Reading a nanobody interface on the mRNA interferase YoeB

The surface we are looking at belongs to the mRNA interferase YoeB from Candidatus Daviesbacteria. Our nanobody covers a strand and the helices beside it, a patch that mixes exposed backbone, hydrophobic side chains and charged ones.

Here is the target: MKPMRPKQILYTSHFLRQIKKIPGEEKKLLGKFEKIFRQDCFDCRLKTHKLSGKLDGFWACSVSYKTRILFEVGKDNVVTLNDIGSHDIYK

And here is the starting nanobody: EVQLVESGGGLVQPGGSLTLSCAASGFTFSIYLMAWYRQAPGKKRELVAFITNRDITLYMDSVKGRFTISRDNAKNSVYLQMNSLRAEDTAVYYCAAGLMIFDPDSWGQGTLVTVSS

Every structure here is predicted, and every binding outcome is inferred from those predictions rather than measured. Residues are numbered sequentially along each chain, not by an antibody scheme.

At the start, the binder's CDR1 lies against target Q8 and Y11, and CDR2 against target L10 and L16. CDR3 reaches from the strand across to the target helix carrying E34, K35 and R38. We build each variant on the running best and compare it with that design.

1. We begin with S30T/I56L, in CDR1 and CDR2, and the variant ranks higher. Binder I56 rests on target L16, whereas leucine, branching farther from the backbone, also reaches T12 and S13. Binder F50 gives up its contact with L16. Position 30 only grazes target Q8 either way, so the leucine is the likelier contributor, though the edits are not tested separately. Both enter the running best.

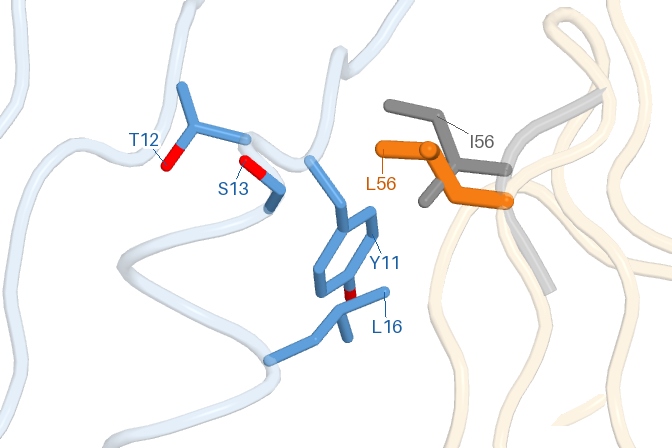
I56L beside target Y11, T12, S13 and L16, with the old side chain in gray, the new one in orange and target residues in blue. Each close-up shows one of several predicted models, with close polar atoms joined by dashes; the text goes by what most predictions agree on, which may be fewer bonds.

2. Next comes D103P in CDR3, which is predicted to bind worse. The aspartate forms salt bridges with target K35 and R38 and a backbone hydrogen bond to E34. Proline has neither a charge nor a backbone NH, and it keeps only the packing against target G31. The missing polar contacts probably account for the decline.

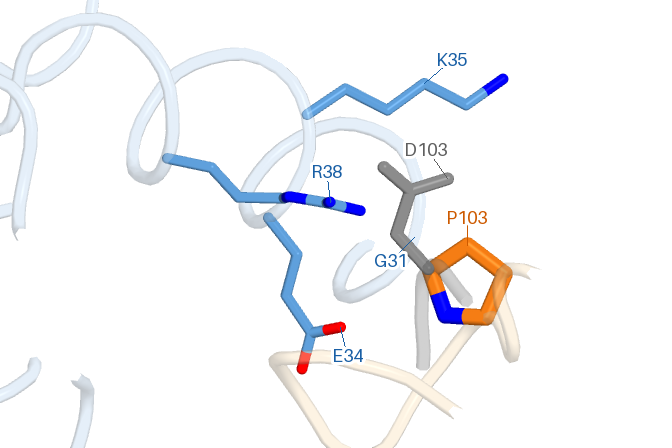
D103P with target G31, E34, K35 and R38.

3. Staying in CDR3, M100G/I101L ranks far lower. Binder M100 sits among target I9, E34, F37 and R38, while glycine, with no side chain, merely brushes Y11 and E34. Leucine at 101 preserves the isoleucine's backbone hydrogen bonds and its packing on target Y11. That points toward the emptied space at 100, although we cannot clear the leucine.

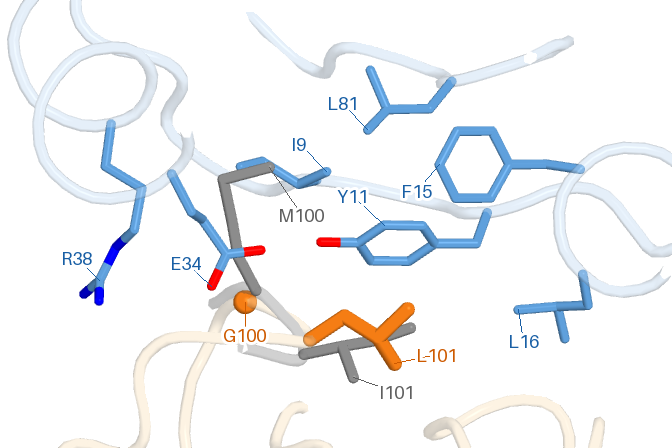
M100G and I101L among target I9, Y11, F15, L16, E34, R38 and L81.

4. With I31S/F102R, in CDR1 and CDR3, the modelled interaction gets much weaker. Beforehand, binder I31 leans on target Q8, and F102 nestles against target I19, L30 and E34. The variant cannot be placed reliably, so we have no new contacts to read. A charge in that largely hydrophobic spot is a plausible cause, but the serine may contribute.

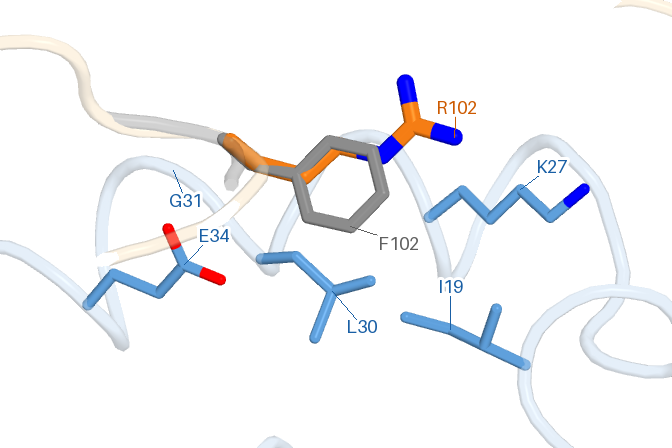
F102R laid onto the earlier design's pose, with target I19, K27, L30, G31 and E34.

5. Now take M100R alone: it is predicted to destabilize the complex greatly. No trustworthy pose emerges, so we reason from the methionine's surroundings. Arginine is long enough to occupy the site, but it would bring a positive charge up against target I9 and F37, and next to the like charge of R38.

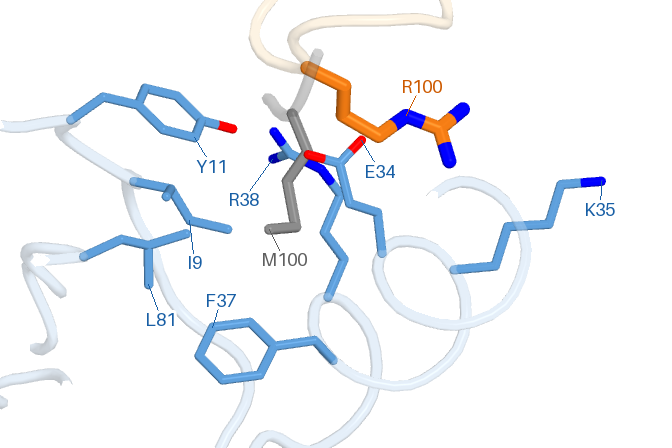
M100R with target I9, Y11, E34, K35, F37, R38 and L81.

6. The CDR3 pair M100G/F102L is predicted to be strongly deleterious. Here too the binder's placement is uncertain. Glycine removes the side chain that meets target I9 and F37, and leucine offers I19 and L30 less surface than a phenyl ring. Lost hydrophobic packing is a reasonable inference, though we cannot say what F102L would do alone.

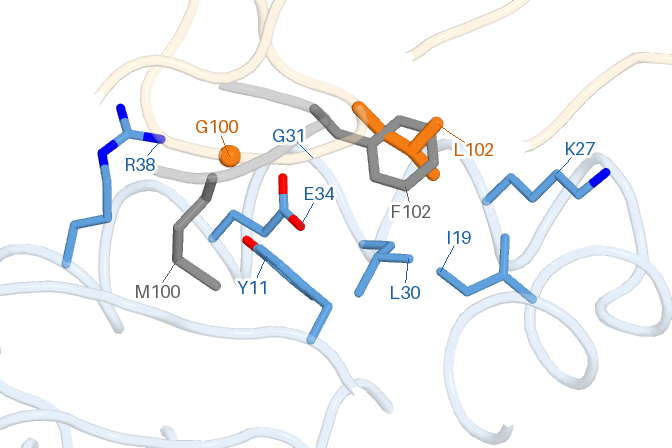
M100G and F102L with target Y11, I19, K27, L30, G31, E34 and R38.

7. L33Y/L56Y puts tyrosines into CDR1 and CDR2, and it ranks lower. Binder Y33 still lies against target Y11 and adds a hydrogen bond to the backbone of I9. Binder Y56 holds on to target L16 but lets go of T12 and S13. Elsewhere, binder D103 gains a backbone hydrogen bond to target R38, while I31, R54 and M100 lose their packing on target Q8, L10 and R38, respectively. The larger rings may be nudging the loops out of place.

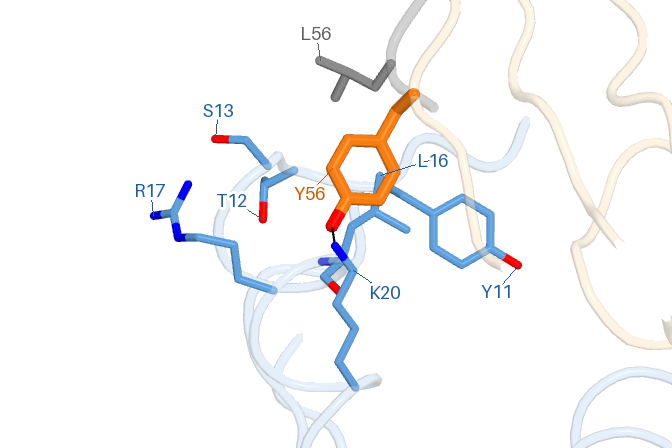
L56Y near target Y11, T12, S13, L16, R17 and K20.

8. At the same CDR1 position, L33N is predicted to bind better. Asparagine trades the leucine's packing on target Y11 for a hydrogen bond to the backbone of I9. Binder F50 and T52 now settle against Y11, and binder L58 against target I19. Tyrosine also bonds to that backbone, so the advantage may lie in doing it with a small side chain that leaves room for CDR2. We carry L33N forward with S30T/I56L.

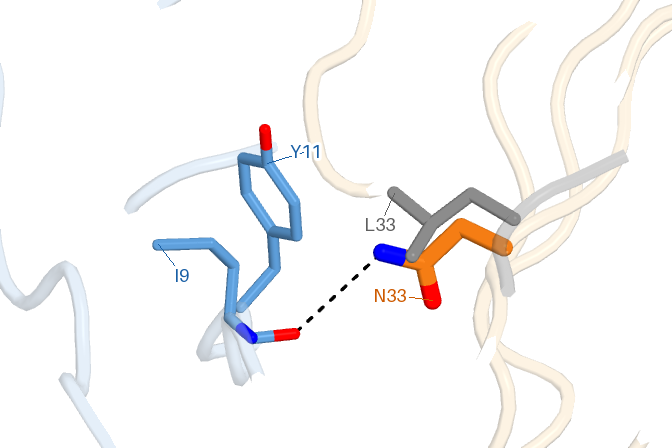
L33N beside target I9 and Y11.

9. Moving to CDR2, N53D is predicted to be neutral. The asparagine only skims target Q8 and L10, and the aspartate makes a hydrogen bond to Q8. Such a bond may gain little over the ones these groups can already make with water. The running best keeps N53.

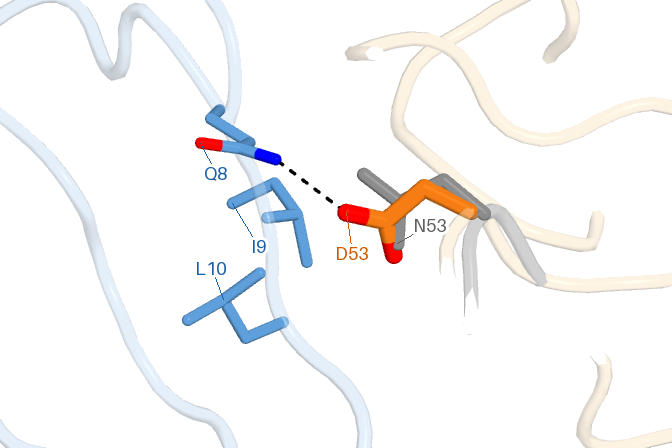
N53D next to target Q8, I9 and L10.

10. R54G/M100F, spanning CDR2 and CDR3, ranks about the same. Binder R54 is by now only in glancing contact with target Q8 and L10, so glycine has little to lose. Phenylalanine at 100 meets target I9, E34, F37 and R38, just as methionine does, suggesting that this site accepts another large hydrophobic group. A backbone hydrogen bond appears between binder D103 and target R38, and another disappears between binder L99 and target Y11. Neither edit is kept.

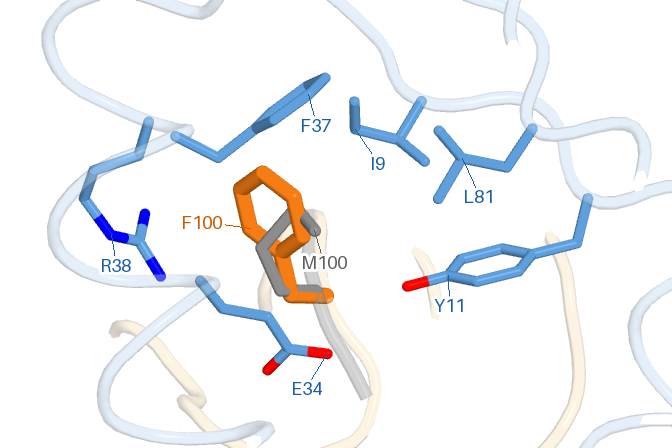
M100F among target I9, Y11, E34, F37, R38 and L81.

11. With L99I in CDR3, the modelled interaction gets weaker. Leucine lies along target K7 and I9 and makes a backbone hydrogen bond to Y11; isoleucine retains only the I9 packing. Binder N33 also loses its bond to the I9 backbone, though D103 gains a backbone bond to target R38. Branching close to the main chain may spoil the fit along the strand.

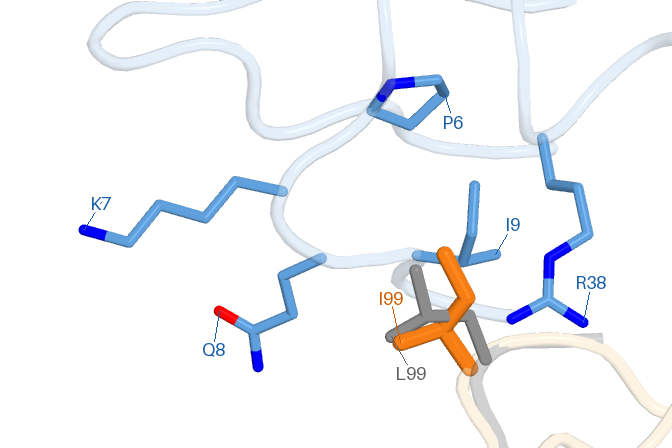
L99I with target P6, K7, Q8, I9 and R38.

12. A little farther along CDR3, I101F is predicted to bind far worse. Locally, phenylalanine keeps the backbone hydrogen bonds to target Y11 and E34 and the packing on Y11, and it adds I19. But the neighbors rearrange. Binder L58 moves from target I19 to L16, and binder L99 loses its I9 packing and Y11 hydrogen bond. New contacts from binder N33 to Y11 and N53 to the I9 backbone apparently do not compensate. The ring may simply crowd this spot.

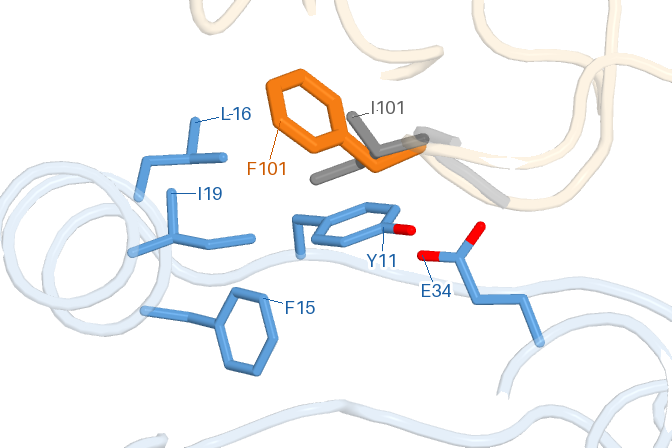
I101F among target Y11, F15, L16, I19 and E34.

13. I31H/T57F, in CDR1 and CDR2, leaves the modelled interaction essentially unchanged. Histidine rests on target Q8 as isoleucine does, and position 57 hardly reaches target L16 with either side chain. Binder N53 picks up a hydrogen bond to Q8. These look like tolerant positions at the rim, and the running best stays as it is.

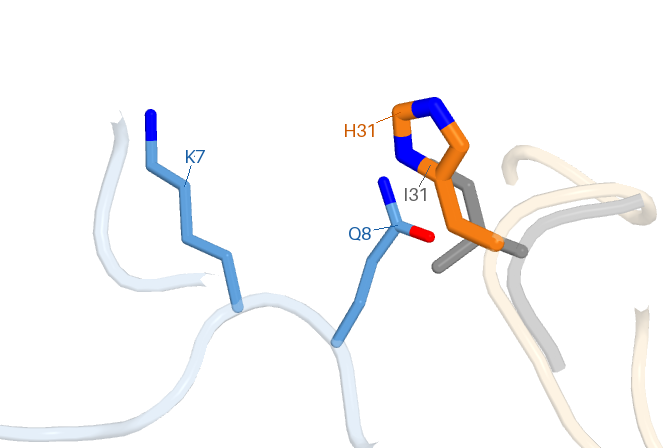
I31H beside target K7 and Q8.

14. Then we have F50W/F102R, in CDR2 and CDR3, which ranks far lower. The original rings contact target Y11 from position 50, and I19, L30 and E34 from position 102. The variant has no dependable pose. This echoes variant 4 and adds to our suspicion of F102R, but the arginine again has a companion, and tryptophan's bulk could matter too.

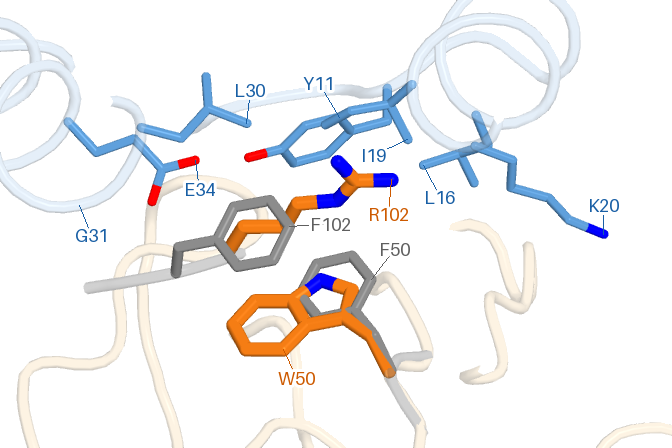
F50W and F102R laid onto the earlier design's pose, with target Y11, L16, I19, K20, L30, G31 and E34.

15. Back in CDR3, L99E is predicted to destabilize the complex. Glutamate keeps the backbone hydrogen bond to target Y11 and forms a salt bridge with R38, but it gives up the packing on K7 and I9. Binder I31, N33 and M100 also lose their contacts with target Q8, I9 and F37, respectively. As with isoleucine, a poorer fit along the strand seems to outweigh the gain.

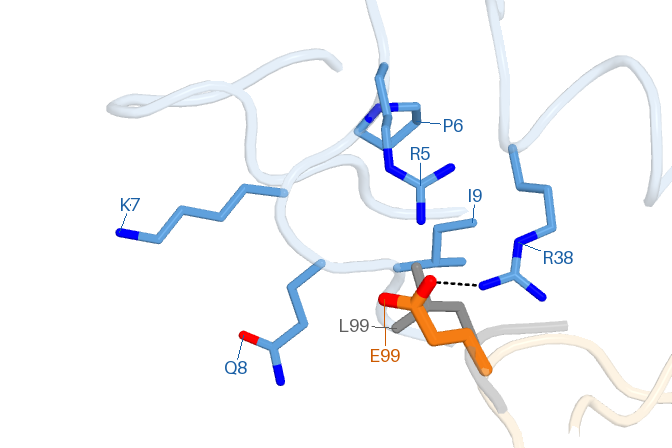
L99E with target R5, P6, K7, Q8, I9 and R38.

16. F50Y adds a hydroxyl in CDR2, and it is predicted to be strongly deleterious. Phenylalanine sits against target Y11, whereas tyrosine finds no lasting contact with the target. Binder L99 also loses its packing on target I9 and its backbone bond to Y11. Perhaps the hydroxyl lacks room or a partner, though the contacts do not fully explain so large an effect.

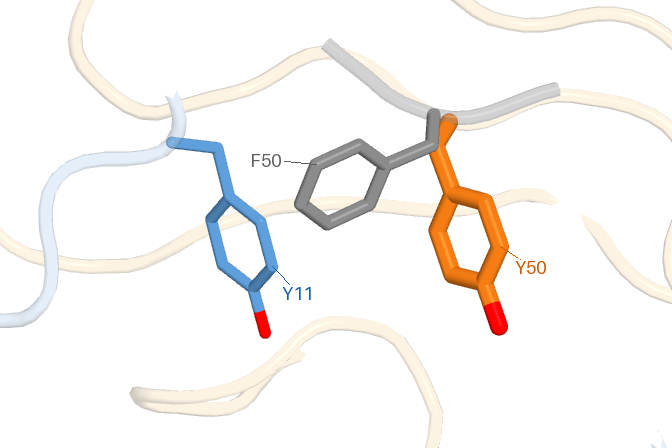
F50Y beside target Y11.

The overall best is therefore variant 8, which carries S30T/L33N/I56L. It ranks far higher than the start, and its interface is predicted with confidence.

Here is its sequence: EVQLVESGGGLVQPGGSLTLSCAASGFTFTIYNMAWYRQAPGKKRELVAFITNRDLTLYMDSVKGRFTISRDNAKNSVYLQMNSLRAEDTAVYYCAAGLMIFDPDSWGQGTLVTVSS

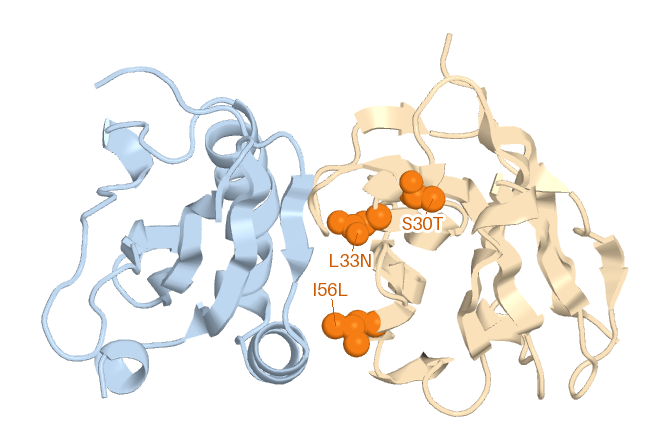
The whole final complex, with the target in pale blue, the binder in pale orange and the side chains changed by S30T/L33N/I56L as orange spheres.

So what does this target want from a binder? The predictions favor a CDR3 that carries the interface with closely fitted hydrophobic side chains. That means leucine at 99 along target K7 and I9, methionine or possibly phenylalanine at 100 against I9 and F37, isoleucine at 101 on Y11, and phenylalanine at 102 against I19 and L30. Backbone hydrogen bonds tie this loop to target Y11 and E34. Acidic residues complete it: binder D103 pairs with target K35 and R38, and D105, which is never edited, also pairs with R38.

Around that core, the predictions favor a small hydrogen-bonding asparagine at 33 facing the target strand, phenylalanine at 50 on target Y11, and probably leucine at 56 over T12, S13 and L16. Binder positions 31, 53, 54 and 57 appear more forgiving. The predictions argue against arginine at 100 and proline at 103, and, less directly, against glycine at 100 and arginine at 102. They also disfavor early branching or an acid at 99, a phenyl ring at 101 and a hydroxyl on the ring at 50. On this surface, we should judge each new contact by what it costs its neighbors.